# Reading a nanobody interface on a GNAT acetyltransferase

The surface covered by this binder runs from a helical stretch of the target across several strands and their neighboring loops, mixing aromatic and aliphatic side chains with polar and charged ones. The target is a GNAT domain-containing acetyltransferase protein from Desulfocapsaceae, and the binder is a 117-residue nanobody. All structures and outcomes here come from computation, not experiment.

Target sequence: MESSVVIRRANPAEHELLTIISFRSKSYWSYPDNYFQVWQKELTITADYIEQNEVFVCEMKQTAIAYYSLVQLAQDLLYSGARLEAGLWLDHMFVLPEFIGQGVGRLLFRHCKNRLSERGVISLNILADPNALGFYQKMGCEKHGLFPSSIPGRTTPRLTYRPSCDSHY

Starting nanobody: QVQLAESGGGLVQPGGSLRLSCSASGGSSIFEVLGWYRQAPGKQRELVASILTHLGGLTNYADSVKGRFTISRDNVEKRVYLEMNNLKPEDTAVYYCNARSGSTHYWGQGTQVTVSS

Backbone model:
């Protein structure tokens, strides 16, 4: 598996493919259909999004099977009474359902950690799907609480990853 | 360059509804936040509502409009909307579309909303 895998920058022309990966990956968890109506905007990836952010595609045999994205928040923002800190955020990490549980997420996160090192980033912020909390904790992320979701009444785990603290793993 | 165009303002009776629309175009800047501000005569411009373009599309509202106003966006047309319900005379103001990239704010020309008994 790992020897046939390549992680590279996304091409803006791939935005429809990344949108498909996003929707299919999120659907793995059997969420209600009305949640996807709310999520349509956040799960729709545009060419501008890819061009203006750091988006990386995982390929197996020249076929895209997963991706992740990093977005920069330039200043602190207050949303629903909760503060979003300025800095680097892991916005998306999605793996096609056929490849979930095969270590692809770990390969993506390893690539992300290397990218943080290259940029000299000391803290990465994440609002995680609750179903992914365990994965991120195993990767060395620390939970700091819950954040409001775009789905009313639902919350998402708020996590950080700090490369300097990960040296003990 | 960045261009913001508002529409949907007008005169309405108390308790009425309006829908404001704003299109954002031009420029190569990433807009982290889209939103609506308002300014009544003799008062400072204040935030009404904003929506993130990333990070789950979270929204923020001024306390005075919570439960009455709803912000939303259309990713296909790069538009942002403000649905205003149960309007009150104190909502009378010029409403401005805003797009933020870092610390830089881009503003529309404004659209007048008048709530008159």
């Amino acid at each position: 598996m790992e020897s046939s895998v390549v992680i590279r920058r996304a091409n803006p022309a791939e935005h429809e493919l990344l949108t498909i990966i996003s929707f299919r990956s999120k659907s793995y968890w059997s969420y209600p259909d009305n949640y996807f109506q709310v999520w349509q905007k956040e799960l729709t990836i545009t060419a501008d999004y890819i061009e203006q952010n750091e988006v990386f595609v995982c390929e197996m045999k020249q076929t895209a099977i997963a991706y992740y994205s990093l977005v920069q928040l330039a200043q602190d923002l207050l949303y629903s009474g909760a503060r979003l800190e300025a800095g680097l955020w892991l916005d998306h990490m999605f793996v096609l359902p056929e490849f979930i549980g095969q270590g692809v997420g770990r390969l993506l996160f390893r690539h992300c950690k290397n990218r943080l090192s290259e940029r000299g980033v000391i803290s990465l912020n994440i609002l995680a799907d609750p179903n992914a909390l365990g994965f991120y904790q195993k990767m060395g992320c620390e939970k700091h609480g819950l954040f409001p979701s775009s789905i009313p009444g639902r919350t998402t785990p708020r996590l950080t990853y700090r490369p300097s603290c990960d040296s003990h793993y | 360059q960045v261009q913001l165009a508002e529409s949907g303002g007008g005169l309405v009776q108390p308790g009425g509804s309006l829908r404001l629309s704003c299109s954002a175009s031009g420029g190569s800047s990433i807009f982290e936040v889209l939103g609506w501000y308002r300014q009544a005569p003799g008062k400072q411009r204040e935030l009404v509502a904003s929506i993130l373009t990333h990070l789950g599309g979270l929204t923020n509202y001024a306390d005075s409009v919570k439960g009455r106003f709803t912000i939303s966006r259309d990713n296909v047309e790069k538009r942002v909307y403000l649905e205003m319900n149960n309007l009150k005379p104190e909502d009378t103001a010029v409403y401005y579309c805003n797009a933020r990239s870092g610390s830089t704010h881009y503003w529309g020309q404004g659209t007048q909303v008048t709530v008159s008994s």

Numbering is sequential along each chain and follows no antibody scheme. Every change is made in the binder, and each design is compared with the parent, the best design so far.

## H54I

Problem: What does H54I, in CDR2, do to the starting design?

Solution: The design is more likely to bind, by the model. H54 lies against target Y49 and V71, while isoleucine keeps only V71. Binder E32 also loses its hydrogen bond to the backbone of target A74. These losses do not explain the gain, though a nonpolar side chain may suit the valine better. H54I is carried forward.

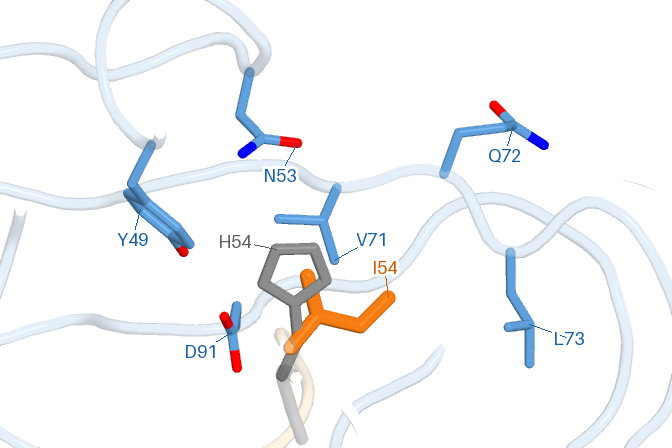
H54I near target Y49, V71 and L73, with the old side chain gray, the new one orange and target residues blue. Dashes in these pictures mark polar contacts in a single prediction; some don't hold up in repeat predictions, and the text doesn't count them.

## I30F + L55F + R100K

Problem: How does the parent respond to I30F + L55F + R100K, one change in each CDR?

Solution: The combination is predicted to be strongly deleterious. In the parent, I30 meets target Q52, R100 meets target Q75, and L55 rests on target W89 while its backbone hydrogen-bonds to target D91. The new design has no reliable placement, so no single change can be blamed. The parent stays.

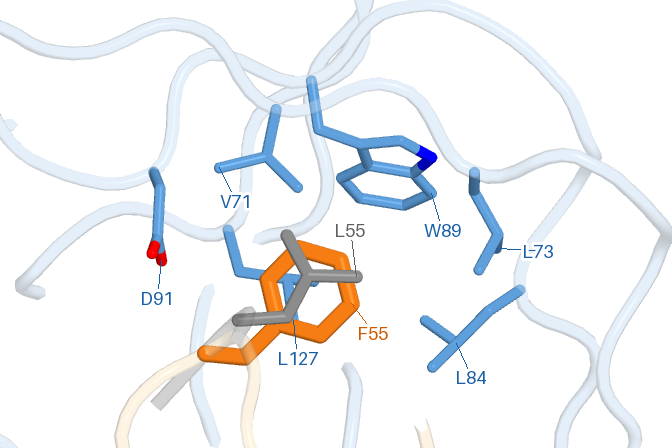
L55F near target L73, W89 and D91.

## I30Q

Problem: What follows from making CDR1 more polar with I30Q?

Solution: The change is predicted to be neutral. Glutamine keeps the contact with target Q52 and adds a hydrogen bond to target N53, while binder L58 picks up target S149. The new bond may only repay the cost of taking the amide out of water. I30 is retained.

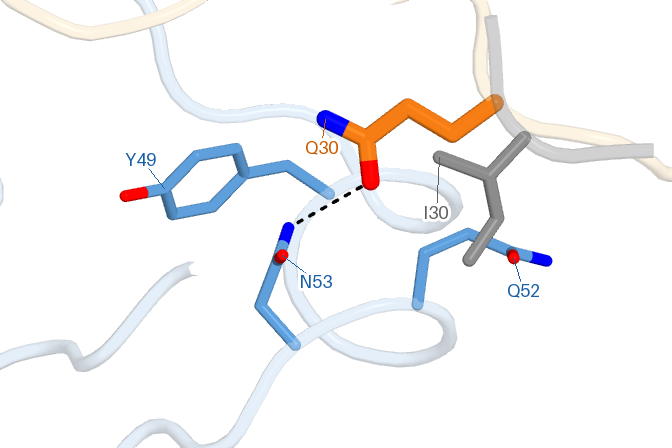
I30Q near target Y49, Q52 and N53.

## L52W + I54M + L58M

Problem: How does CDR2 take L52W + I54M + L58M?

Solution: By the model, this design is far less likely to bind. The parent's L52 grazes target L77 and L84, I54 contacts target V71, and L58 lies on target Y79 and F147. No dependable bound structure emerges after the changes. Tryptophan may be too bulky, but it is not tested alone. None is kept.

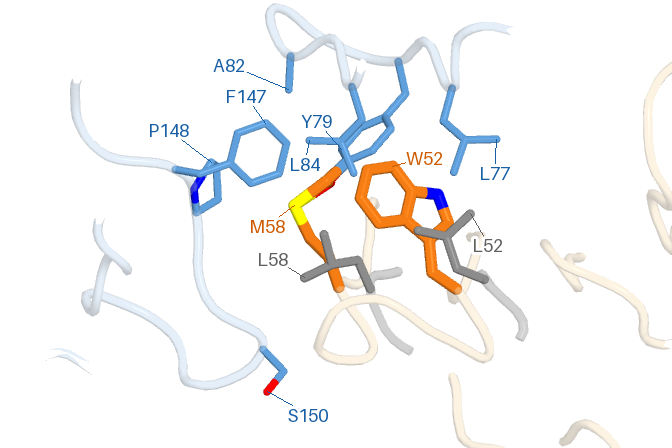
L52W and L58M near target L77, Y79, L84 and F147.

## E32Q

Problem: What is the effect of removing a CDR1 charge with E32Q?

Solution: E32Q is predicted to be beneficial. Glutamate only brushes target Q72 and A74, whereas glutamine hydrogen-bonds to the backbone of Q72. An amide can donate a hydrogen bond to a backbone carbonyl, which a charged carboxylate cannot, and this may explain the gain. This design becomes the parent.

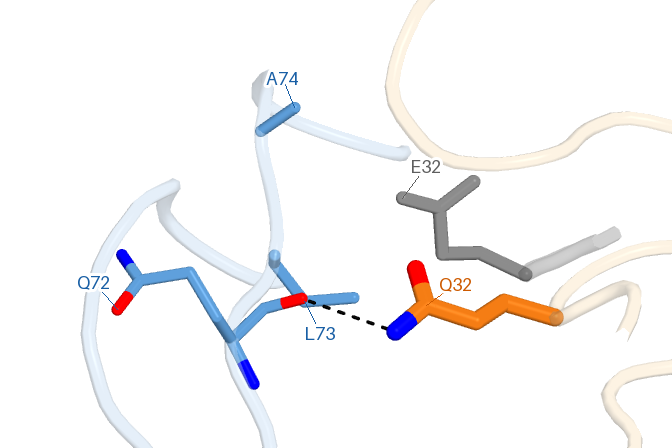
E32Q near target Q72, L73 and A74.

## V33I

Problem: Does the extra carbon of V33I, in CDR1, matter?

Solution: The predicted effect is neutral. Both side chains sit against target L77, so the added carbon finds no new partner. Binder N75 gains a hydrogen bond to the backbone of target K41, without a net advantage. V33 stays.

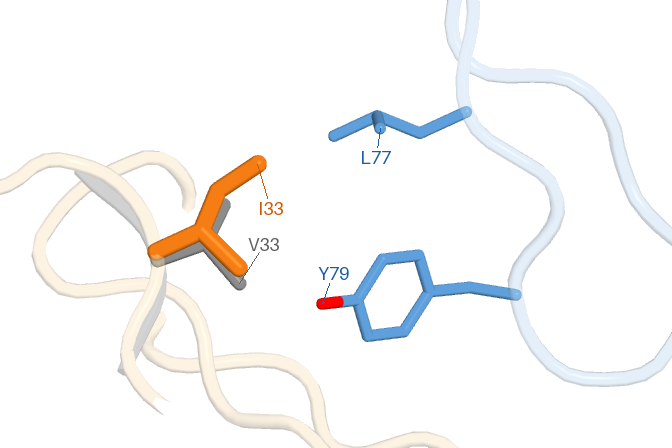
V33I near target L77 and Y79.

## L55H + T59W + R100T

Problem: What happens with L55H + T59W in CDR2, together with R100T in CDR3?

Solution: The design is much less likely to bind, by the model. In this parent, L55 nestles against target L73, W89 and D91, T59 skims target Y79 and S80, and R100 contacts target Q75. The changed binder cannot be placed with confidence. A polar ring in leucine's largely hydrophobic site is one possible cause. The parent stands.

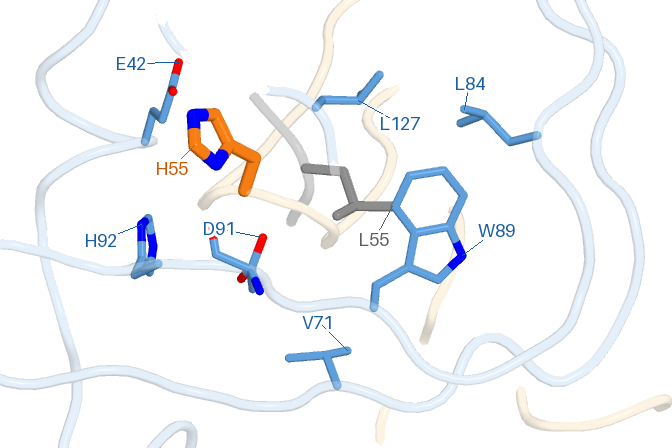
L55H near target L84, W89 and D91.

## Q32E + I54F + G56E

Problem: How does Q32E in CDR1 fare alongside I54F + G56E in CDR2?

Solution: The set is predicted to be deleterious. E32 trades the hydrogen bond to the backbone of target Q72 for one to A74, and contacts target L73. F54 reaches beyond target V71 to L73 and W89. Where G56 hardly meets the target, E56 hydrogen-bonds to its S149 and forms a salt bridge with its R154.

Against these gains, binder N60 loses its hydrogen bond to the backbone of target L78, and a beneficial change is reversed. Either could contribute, as could the cost of burying new charges. The parent is kept.

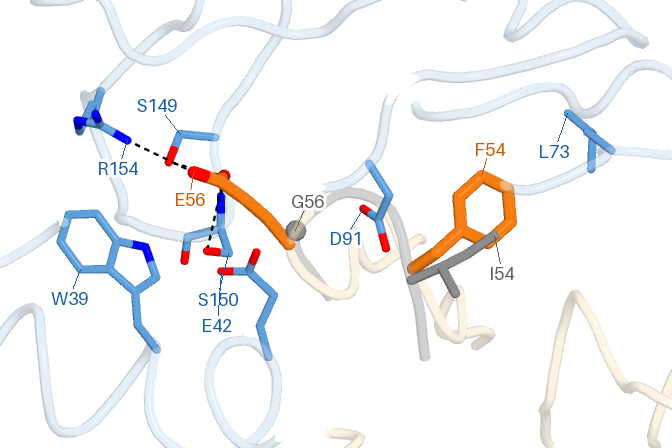
I54F and G56E near target L73, D91, S149 and R154.

## R100N

Problem: What does shortening a CDR3 side chain with R100N do?

Solution: By the model, the design is about as likely to bind as the parent. Arginine's contact with target Q75 fades to a light touch, while binder Q32 gains a hydrogen bond to the backbone of target A74. The arginine therefore seems dispensable, but it stays.

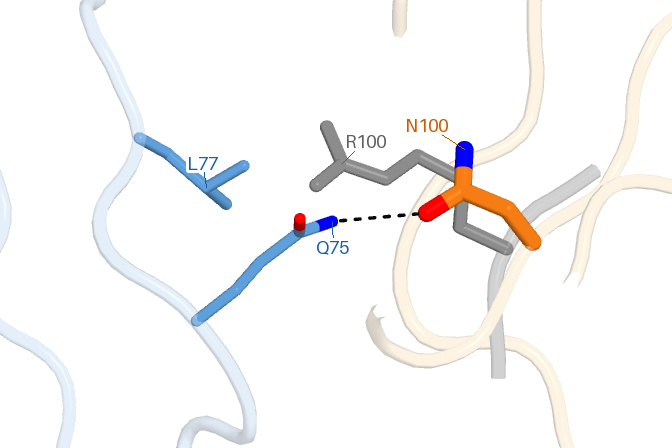
R100N near target Q75 and L77.

## V33S + L58F + S103Q

Problem: What comes of V33S + L58F + S103Q, spread over all three CDRs?

Solution: Together they are predicted to be deleterious. Serine gives up valine's contact with target L77. F58 keeps target Y79 and F147, exchanging S149 for L84 and L127, and Q103 firms up a faint contact with target Q75. Meanwhile binder L52 shifts from target Y79 to L77, and binder S50 loses its hydrogen bond to Y79. A loosened hold on that tyrosine may outweigh the gains. The parent is unchanged.

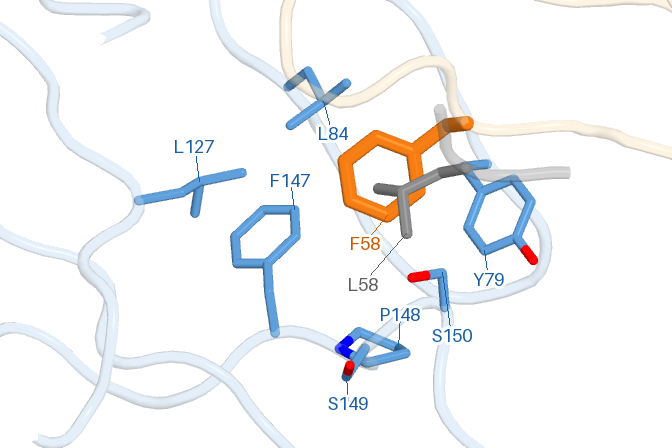
L58F near target Y79, L84, L127 and F147.

## L55N

Problem: How does L55N, alone in CDR2, compare with the parent?

Solution: The model makes it far less likely to bind. Leucine's contacts with target L73, W89 and D91, including the backbone hydrogen bond, give way to a complex with no trustworthy arrangement. Asparagine is similar in size but polar, so the site probably needs a hydrophobic side chain. This may also bear on the L55H design. L55 stays.

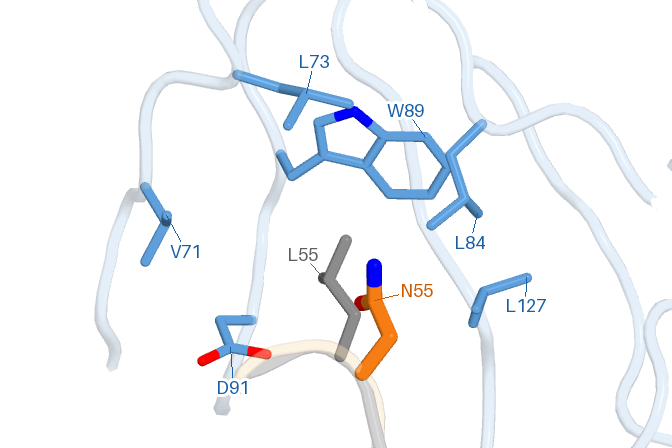
L55N near target L73, L84, W89 and D91.

## S28N + I30F

Problem: What does the CDR1 pair S28N + I30F do?

Solution: The pair is predicted to be beneficial. S28 only grazes target Q52, but N28 hydrogen-bonds to target E51 and, through its backbone, to Q52. F30 extends isoleucine's contact with Q52 to target D48 and Y49, plausibly because a broad ring covers more of the helix. Neither change is isolated, and both enter the parent. I30F is evidently tolerable here, which turns suspicion toward its earlier companions, L55F and R100K.

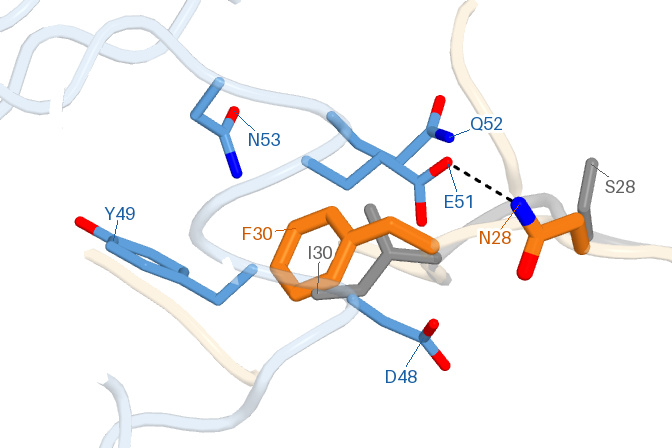
S28N and I30F near target D48, Y49, E51 and Q52.

## F30D

Problem: What is the result of placing an acid in CDR1 with F30D?

Solution: A strongly deleterious effect is predicted. Aspartate keeps target Q52 but loses D48 and Y49, and its charge may be unwelcome near target D48 and E51. Farther off, binder S50 loses its hydrogen bond to target Y79, and binder L55 its packing against target L73 and D91. New contacts from binder S29, Q32 and N75 do not compensate. F30 remains.

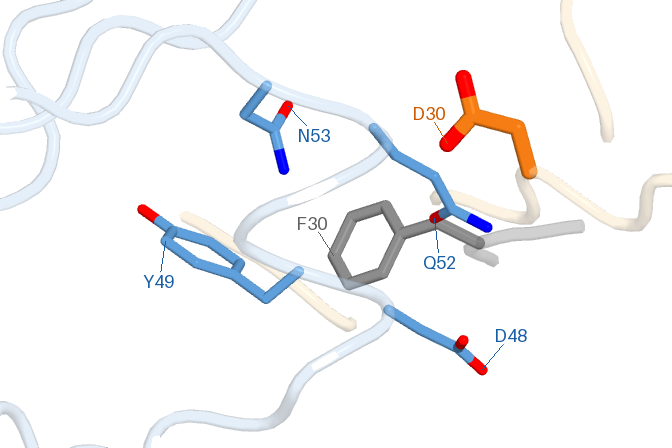
F30D near target D48, Y49 and Q52.

## F30R

Problem: What about the opposite charge, F30R?

Solution: This design is also far less likely to bind, by the model. Arginine contacts target Q52 and hydrogen-bonds to its backbone, but loses D48 and Y49 and forms no salt bridge. Binder Q32 gains contacts, while L55 and L58 each lose one. Since both charges fare poorly, losing the ring's coverage is a likelier common cause than repulsion. The parent keeps F30.

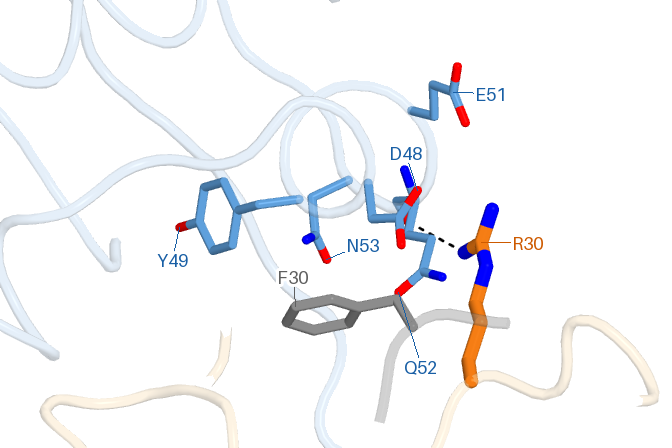
F30R near target D48, Y49, E51 and Q52.

## S29K

Problem: How does a lysine fare one position earlier in CDR1, with S29K?

Solution: S29K is predicted to be neutral. Serine brushes target D48, and lysine brushes D48 and Q52 without forming a salt bridge. The backbone of binder F30 gains a hydrogen bond to Q52. Position 29 seems too peripheral for the charge to matter, and the change is not kept.

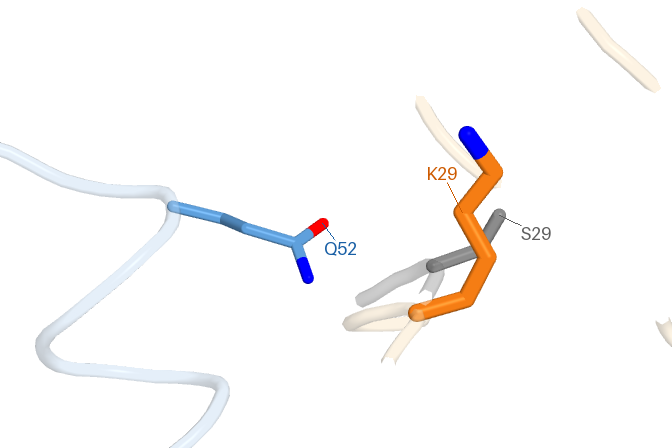
S29K near target Q52.

## S29I + L58F + T59F

Problem: What follows from S29I in CDR1 with L58F + T59F in CDR2?

Solution: The design is more likely to bind, by the model. F58 keeps leucine's contacts with target Y79, F147 and S149 and adds L127. I29 only skims target D48 and Q52, and F59, like threonine, only skims target Y79 and S80. The backbone of binder F30 gains a hydrogen bond to Q52, while binder L55 loses target L73.

Unlike the earlier L58F design, this one preserves the bond between binder S50 and target Y79. A ring among aromatic neighbors is a plausible source of the gain, though it is not isolated. All three changes are carried forward.

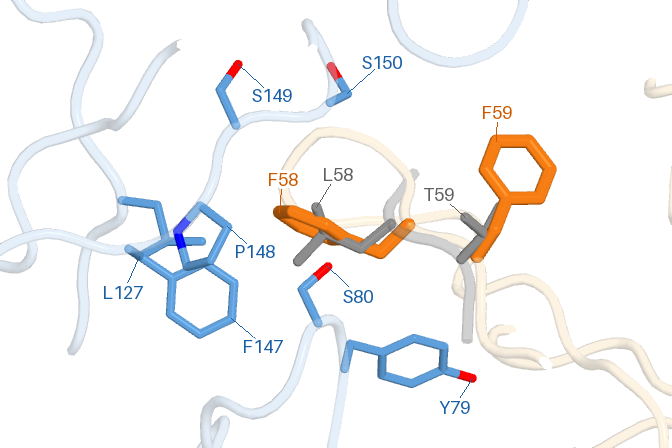
L58F and T59F near target Y79, S80, L127 and F147.

## L55M

Problem: What does the conservative CDR2 change L55M do?

Solution: It is predicted to be deleterious. Methionine keeps target W89 and the backbone hydrogen bond to target D91, and it reaches target L73, but no longer packs against D91. Its flexible, unbranched chain may fit less snugly than leucine, suggesting that shape matters as well as hydrophobicity. L55 is retained.

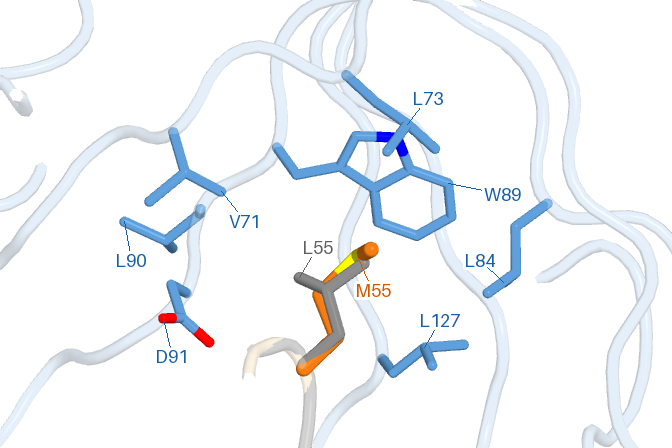
L55M near target L73, W89 and D91.

## What this target wants

The best design carries S28N + S29I + I30F + E32Q + H54I + L58F + T59F. It has a confidently modelled interface and, by the model, is far more likely to bind than the starting nanobody.

Final nanobody: QVQLAESGGGLVQPGGSLRLSCSASGGNIFFQVLGWYRQAPGKQRELVASILTILGGFFNYADSVKGRFTISRDNVEKRVYLEMNNLKPEDTAVYYCNARSGSTHYWGQGTQVTVSS

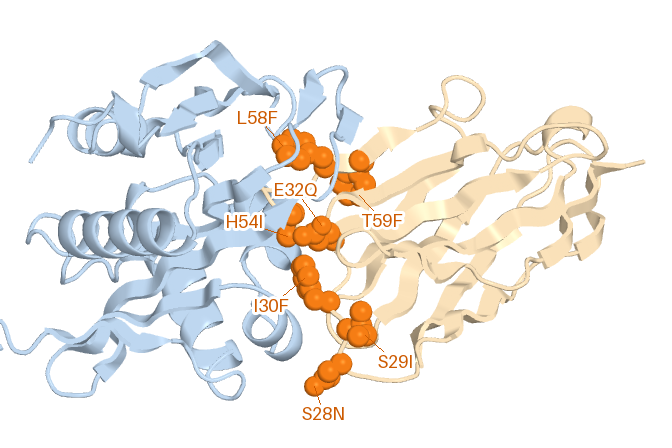
The final complex, with the target pale blue, the binder pale orange and side chains that differ from the start as orange spheres.

The predictions favor a hydrophobic CDR2: leucine at 55 against target W89 and D91, isoleucine at 54 against target V71, and leucine or phenylalanine at 58 beside target Y79 and F147. Binder S50, L52 and N60 also hold Y79, and the framework adds a salt bridge from binder K78 to target D48.

In CDR1, they favor phenylalanine at 30 across target D48, Y49 and Q52, and glutamine at 32 bonded to the backbone of target Q72. Position 33 accepts valine or isoleucine, while 29 and 100 appear more forgiving.

The predictions argue against replacing L55, especially with a polar residue, and against a charge at 30. They also discourage combinations that add contacts while giving up the hydrogen bonds to target L78 or Y79.